# A nanobody against an Anaerolineae ABM domain protein

## The starting interface

The starting design is a 124-residue nanobody (VHH) directed at an ABM domain-containing protein from Anaerolineae.

Target: MIVGTMDPRNATTREDRLMIVVQGDFTIKPGKRDEAIAAMTKVAKATQQEAGCIRYNFYADLEDPNRFIVYEEWESQAHLDAHLASDNPPPHMVEFRKANENIRESADVHFMTAERIQR

Starting design: QVQLQESGGGLVQAGGSLRLSCATSTHLLSLGTMAWFRQAPGKEREFVAVLEGYFGNTDYANSVKNRFTISRDNAKNTVYLQMNSLKPEDTAVYYCAASNKWNRRLKEEDYDNWGQGTQVTVSS

Backbone model:
């Protein structure tokens, strides 16, 4: 029987233990900033309640009023995949995608794996 | 580089449906924008549908709007094109393409990774 080799010491990969970090840089269409902030505020509050969401917020650039970043931390790739799903998406993501069609000009998105350093 | 592989093409009667798949060699979220193009015999390659990779916004050529749907399954690293109400004029080789830019309004030259294509033939 080789069941004993499946103990917890051998079952978890490094990839399973790492959180996922996302940084998205976007620009907003001229004249759409107030609409964008409202939509981003709403989707961030809802996303923070999703399973596996550690952090999710938007931040404004100090020099360019139409430039924002989103910063996200997820417990796993599977949680992020569910957040961004095409089939059975979270209702707040459906709503945000509709709003986003009229407000966003461009995006540049980076995906990383990370471990939080404690002490 | 990223490998794209289309499948699901074939022969179908007018009014029928097919679903095309585009499997990728890397996680879909590491790709910016995914699109389907098609090329009929003797014609230039033309845009069909696009999915922007982060928020999942989509767009379609007018000729396929309301009949075709682009979607993705992130866990399977696969993009789909569901084609309903097929017409003989939909007959073409269908190509999956990817760009590292996040924009639904990319030009064909902005797509730097292409699959080999899958044949769709719609008979009357």
């Amino acid at each position: 029987m080789i069941v004993g080799t499946m103990d917890p010491r051998n079952a978890t990969t490094r990839e399973d233990r790492l959180m996922i970090v996302v940084q998205g840089d976007f620009t907003i269409k001229p004249g759409k900033r107030d609409e964008a902030i409202a939509a981003m505020t709403k989707v961030a509050k809802a996303t923070q309640q999703e399973a596996g969401c550690i952090r999710y917020n938007f931040y404004a650039d100090l020099e360019d009023p139409n430039r924002f970043i989103v910063y996200e931390e997820w417990e796993s790739q599977a949680h992020l995949d569910a957040h961004l799903a095409s089939d059975n998406p979270p209702p707040h993501m459906v709503e945000f995608r509709k709003a986003n069609e009229n407000i966003r000009e461009s995006a540049d998105v980076h995906f990383m794996t990370a471990e939080r350093i404690q002490r | 580089q990223v490998q794209l592989q289309e499948s699901g093409g074939g022969l179908v009667q007018a009014g029928g449906s097919l679903r095309l798949s585009c499997a990728t060699s890397t996680h879909l979220l590491s790709l910016g924008t995914m699109a389907w193009f098609r090329q009929a015999p003797g014609k230039e390659r033309e845009f069909v549908a696009v999915l922007e990779g982060y928020f999942g916004n989509t767009d379609y050529a007018n000729s396929v709007k309301n009949r075709f749907t682009i979607s993705r399954d992130n866990a399977k690293n696969t993009v789909y094109l569901q084609m309903n109400s097929l017409k003989p004029e939909d007959t073409a080789v269908y190509y999956c393409a990817a760009s590292n830019k996040w924009n639904r309004r990319l030009k064909e030259e902005d797509y730097d990774n292409w699959g080999q294509g899958t044949q769709v033939t719609v008979s009357s």

Numbering runs sequentially along each chain, with no antibody scheme. All structures here are predicted, and every verdict on binding is computed from them rather than measured.

The binder sits where the target's helices meet its strands. In CDR1, H27 hydrogen-bonds to target Q77 and D81, while L29 rests against target L80, L84 and F111. In CDR2, E52 forms a salt bridge with target R104, Y54 reaches target V22, E72, V109 and F111, and F55 meets target F26 and F96. W102 of CDR3 lies along the target strand from A107 to F111, and framework residues R72 and N74 touch the target between D81 and S86.

## CDR1 and CDR2 between helix and sheet

The first step, L to I at position 29 in CDR1, leaves computed binding about the same. Isoleucine touches target L80, L84 and F111 just as leucine does, suggesting that this hydrophobic patch accepts either shape. The starting design remains the incumbent, the best design so far.

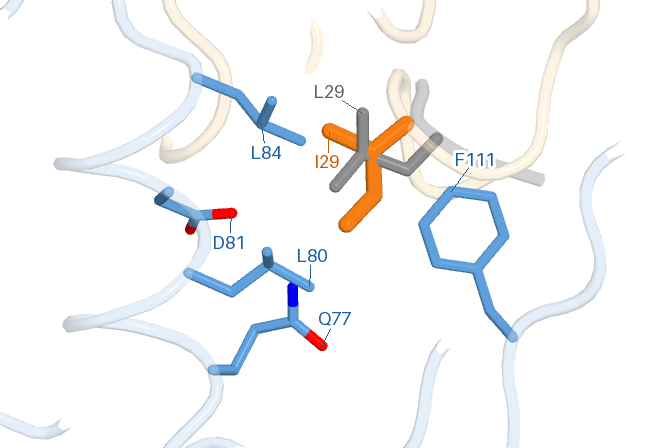
L to I at position 29 beside target L80, L84 and F111, with the old side chain gray, the new one orange and target residues blue. Each close-up shows one of several predicted models, with close polar atoms joined by dashes; the description keeps to bonds found in a majority of the models.

With S to Y at position 30, the design is expected to be a much stronger binder. Serine has no steady contact, whereas tyrosine hydrogen-bonds to target Q77 and lies against target F111, which binder L29 now leaves. Binder N74 also gains hydrogen bonds to the target backbone. A long aromatic side chain with a polar tip probably suits this spot because it can engage helix and strand together. Y30 is carried forward.

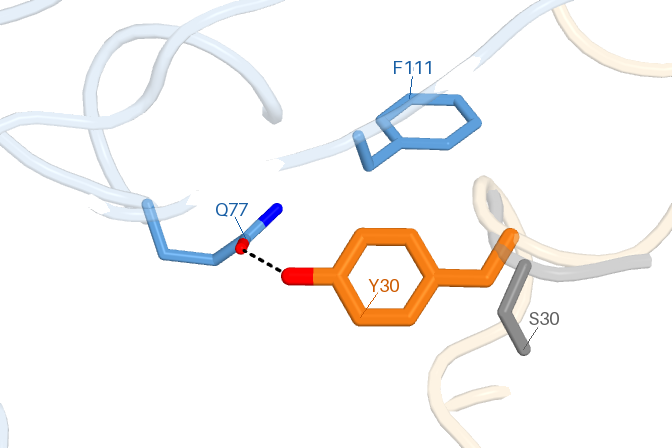
S to Y at position 30, with target Q77 and F111.

Next comes Y to F at position 54 in CDR2, and computed binding goes down sharply. Removing the hydroxyl removes the hydrogen bond to target E72. The ring keeps target V22 and V109, but trades L84 and F111 for V70. The hydroxyl likely both satisfies a carboxylate in hydrophobic surroundings and holds the ring in place. The incumbent keeps Y54.

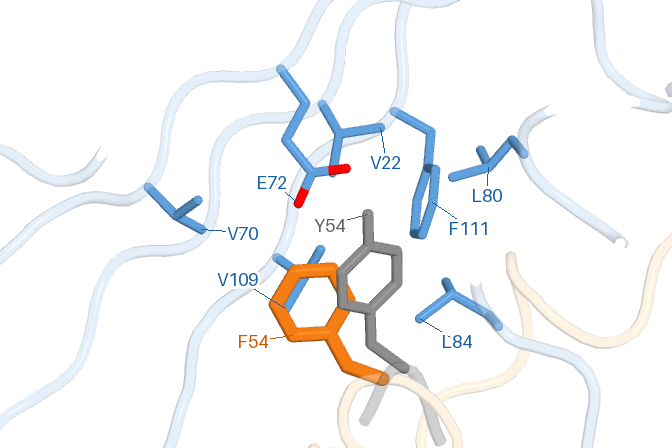
Y to F at position 54, with target V22, V70, E72, L84, V109 and F111.

Back in CDR1, L to I at position 28 is predicted to improve binding. Neither residue touches the target consistently, and the only gain is elsewhere, between binder W102 and target F111. The local contacts do not explain the result. This variant becomes the incumbent.

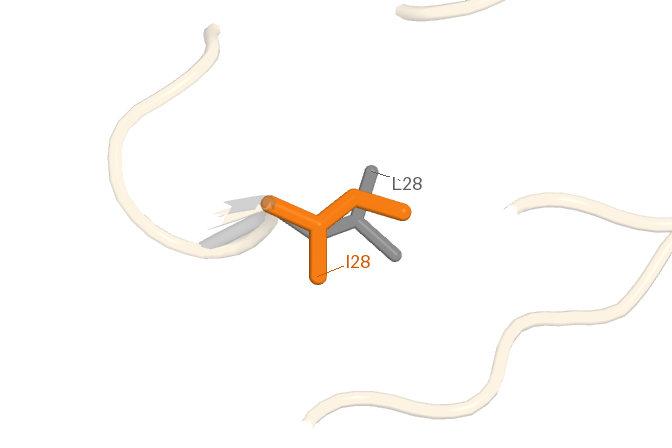
L to I at position 28, with no target residue near enough to draw.

## CDR3 along the target strand

The edit N to D at position 103 is predicted to be harmless, though no help. In this incumbent neither side chain engages the target, so the added charge presumably has little to act on. N103 stays.

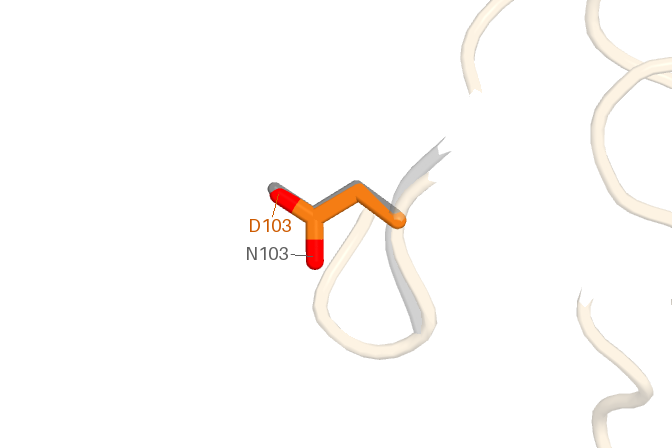
N to D at position 103, with no target residue within drawing range.

A step combining W to Y at position 102 with L to Y at position 106 comes out ahead in the prediction. Y102 keeps tryptophan's contacts with target A107, D108 and V109, gives up F111, and hydrogen-bonds to the V109 backbone instead of to D108. Position 106 has no steady contact before or after. Binder N103 now reaches target S106 and the E105 backbone. The loop may fit the strand better, but neither edit can be credited alone. Both enter the incumbent.

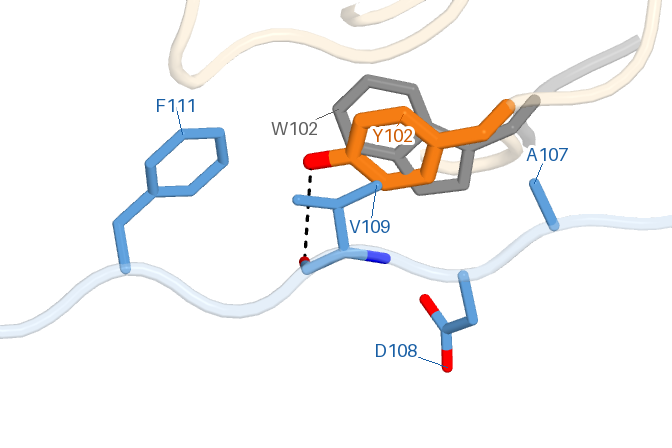
W to Y at position 102, with target A107, D108, V109 and F111.

Changing N to P at position 103 is predicted to impair binding. Asparagine by now hydrogen-bonds to the backbone of target E105 and A107 and leans on S106, while proline only grazes target R104 and E105. Binder Y102 also loses target D108. Proline's constrained backbone and missing amide hydrogen may distort the loop, and the edit is dropped.

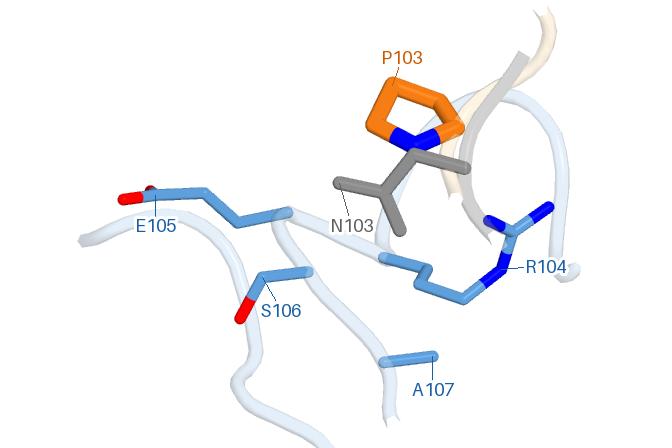
N to P at position 103, with target R104, E105, S106 and A107.

## CDR2 and CDR1 against the helices

With G to W at position 56 in CDR2, the design is expected to be a weaker binder. Glycine only brushes target R97, whereas tryptophan spreads over target L84, S86, P89, M93 and R97. However, binder Y54 loses packing against target E72 and L80, and binder D73 comes near the like-charged target D87. The added bulk may shift the binder at the expense of existing contacts, or the loop may need glycine's flexibility. G56 is retained.

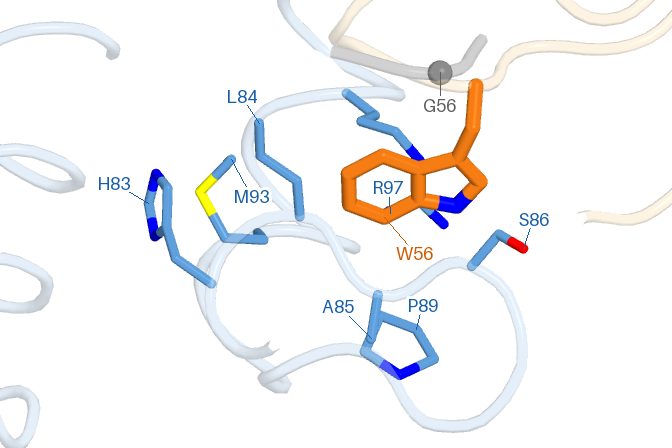
G to W at position 56, with target L84, S86, P89, M93 and R97.

Next door, F to W at position 55 comes out level in the prediction. The larger ring keeps target F96 and exchanges F26 and M93 for R104, A107 and V109, while the backbone hydrogen bond to target R97 persists. Binder Y54 and N103 shed some contacts, so gains and losses plausibly cancel. The incumbent is unchanged.

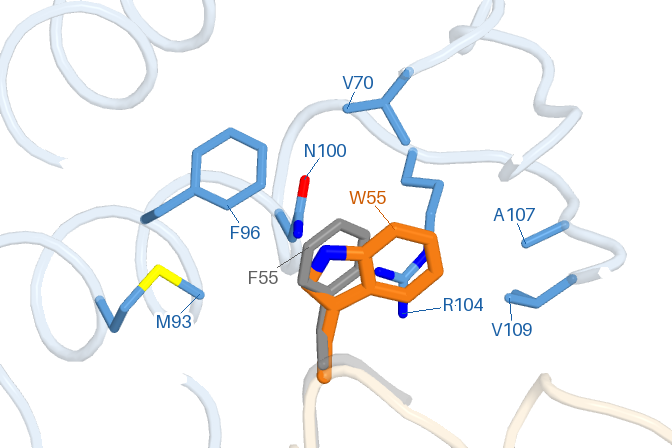
F to W at position 55, with target M93, F96, R104, A107 and V109.

After L to A at position 29, computed binding goes down. Leucine covers target L80 and L84, but alanine touches only target F111, and the hydrogen bonds from binder N74 to target L84 and from binder Y102 to target V109 disappear. Since isoleucine is tolerated earlier, this helix patch seems to need hydrophobic bulk more than one exact shape. L29 stays.

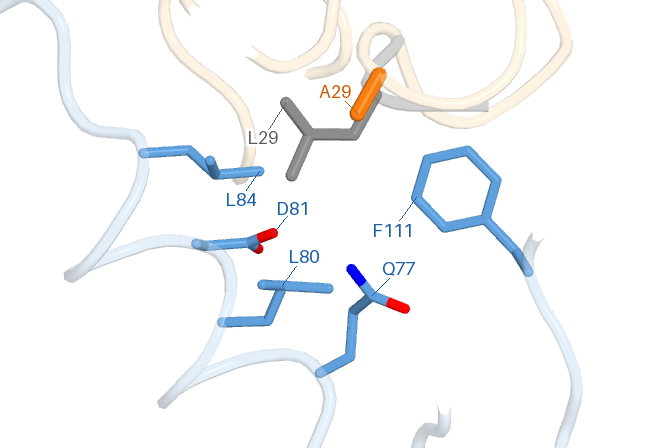
L to A at position 29, with target L80, L84 and F111.

## CDR3 and CDR2 on the sheet

The edit N to S at position 103 makes little difference to computed binding. Serine keeps none of asparagine's contacts with target E105, S106 and A107, so these appear dispensable. That supports the reading that proline's cost comes from loop geometry. The incumbent stands.

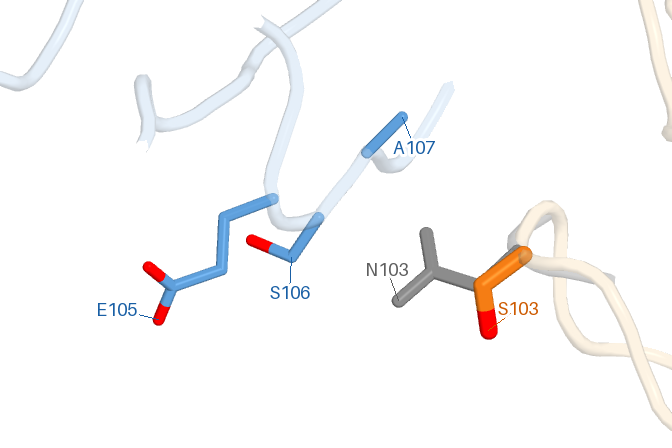
N to S at position 103, with target E105, S106 and A107.

With Y to I at position 102, the design is expected to bind about as well as the incumbent. Isoleucine still lies against target A107, D108 and V109, although the hydrogen bond to the V109 backbone is gone. Covering the strand apparently matters more than that bond or an aromatic ring. Y102 is kept.

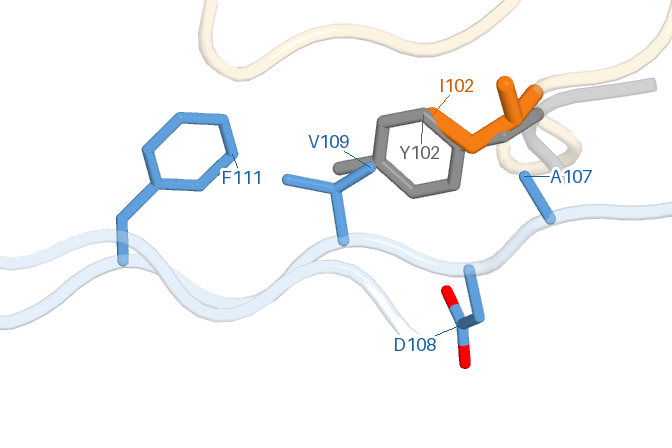
Y to I at position 102, with target A107, D108, V109 and F111.

Changing N to Q at position 103 is predicted to be neutral. The longer amide still touches target S106 and hydrogen-bonds to the A107 backbone, but lets go of E105. This fits a position that accepts various polar side chains, and the edit is not carried forward.

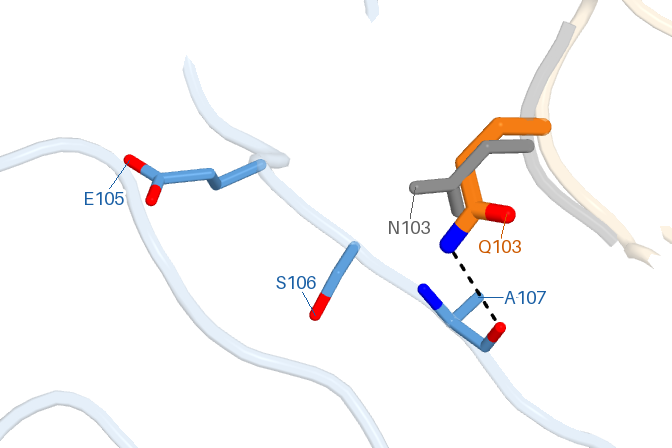
N to Q at position 103, with target E105, S106 and A107.

Pairing Y to F at position 54 with Y to K at position 102 comes out far behind in the prediction. The incumbent's tyrosines hydrogen-bond to target E72 and the V109 backbone, but the variant cannot be placed reliably, so its contacts are unknown. F54 alone is very costly in an earlier step and could account for this, leaving lysine's share unresolved. Neither edit is kept.

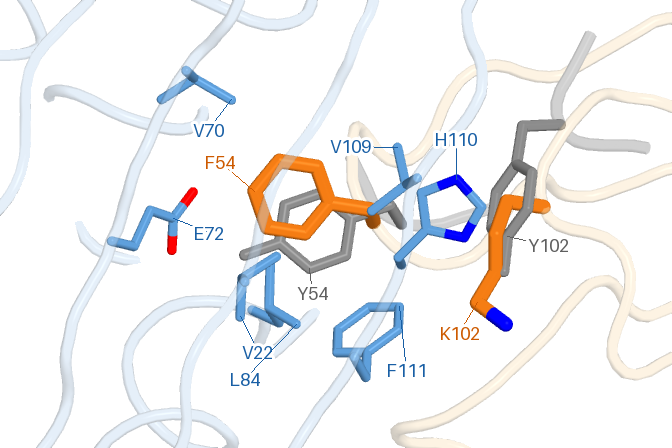
Y to F at position 54 and Y to K at position 102, with target V22, E72, L84, V109 and F111.

The edit Y to A at position 102 is predicted to be harmful. Alanine retains target A107 but loses D108 and V109, including the backbone hydrogen bond. Set beside isoleucine, this suggests that the position needs enough side chain to span the strand. The incumbent keeps Y102.

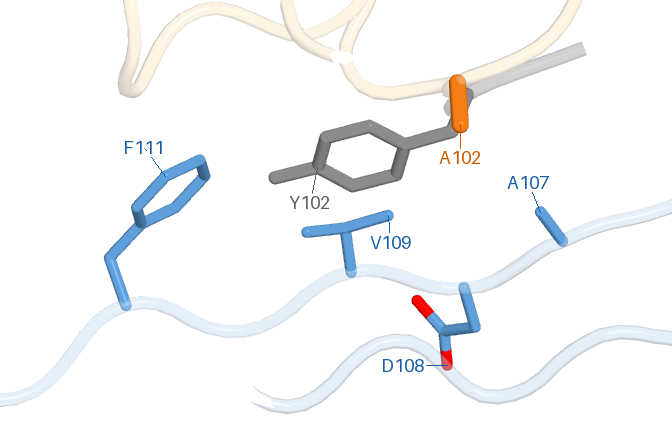
Y to A at position 102, with target A107, D108, V109 and F111.

Together, E to Q at position 52 and Y to S at position 54 are predicted to impair binding severely. No trustworthy placement emerges for this variant. Chemically, glutamine lacks the charge for E52's salt bridge with target R104, and serine is probably too short to reach target E72 or fill the space beside V22, L84 and V109. The effects cannot be separated, and both edits are discarded.

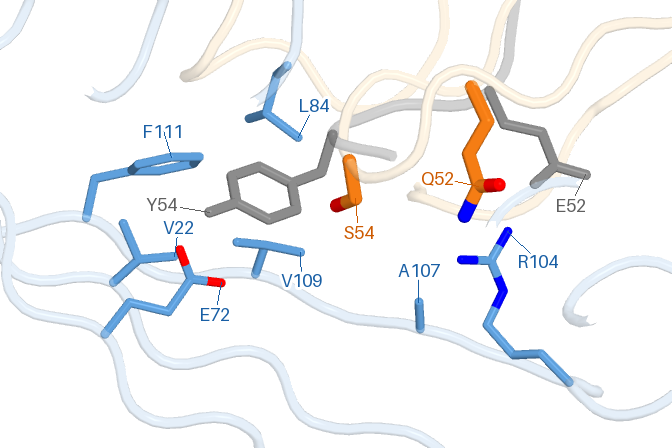
E to Q at position 52 and Y to S at position 54, laid onto the incumbent's pose, with target V22, E72, L84, R104 and V109.

## The whole interface

The best design overall carries L to I at position 28, S to Y at position 30, W to Y at position 102 and L to Y at position 106. It is expected to be a much stronger binder than the start, and its interface is predicted with confidence.

Final design: QVQLQESGGGLVQAGGSLRLSCATSTHILYLGTMAWFRQAPGKEREFVAVLEGYFGNTDYANSVKNRFTISRDNAKNTVYLQMNSLKPEDTAVYYCAASNKYNRRYKEEDYDNWGQGTQVTVSS

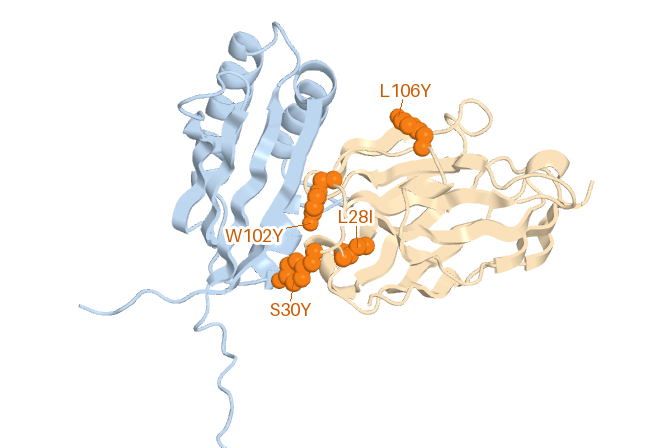
The final complex, with the target pale blue, the binder pale orange and side chains that differ from the start as orange spheres.

## What the target wants from a binder

The predictions favor tyrosine at binder position 54, with its ring among hydrophobic residues and its hydroxyl on target E72, and tyrosine at position 30, linking target Q77 and F111. They favor a leucine-sized hydrophobic residue at position 29 against target L80 and L84, and a substantial side chain, tyrosine or isoleucine, at position 102 along target A107 to V109. Position 55 accepts phenylalanine or tryptophan, and position 103 tolerates several polar residues.

Binder I28 is favored without a direct contact to explain it, while the separate contributions of Y106 and the E52 salt bridge remain untested. The predictions argue against removing the hydroxyl at position 54, shrinking position 29 or 102 to alanine, placing proline at 103, or putting tryptophan at 56, even though it touches more of the target.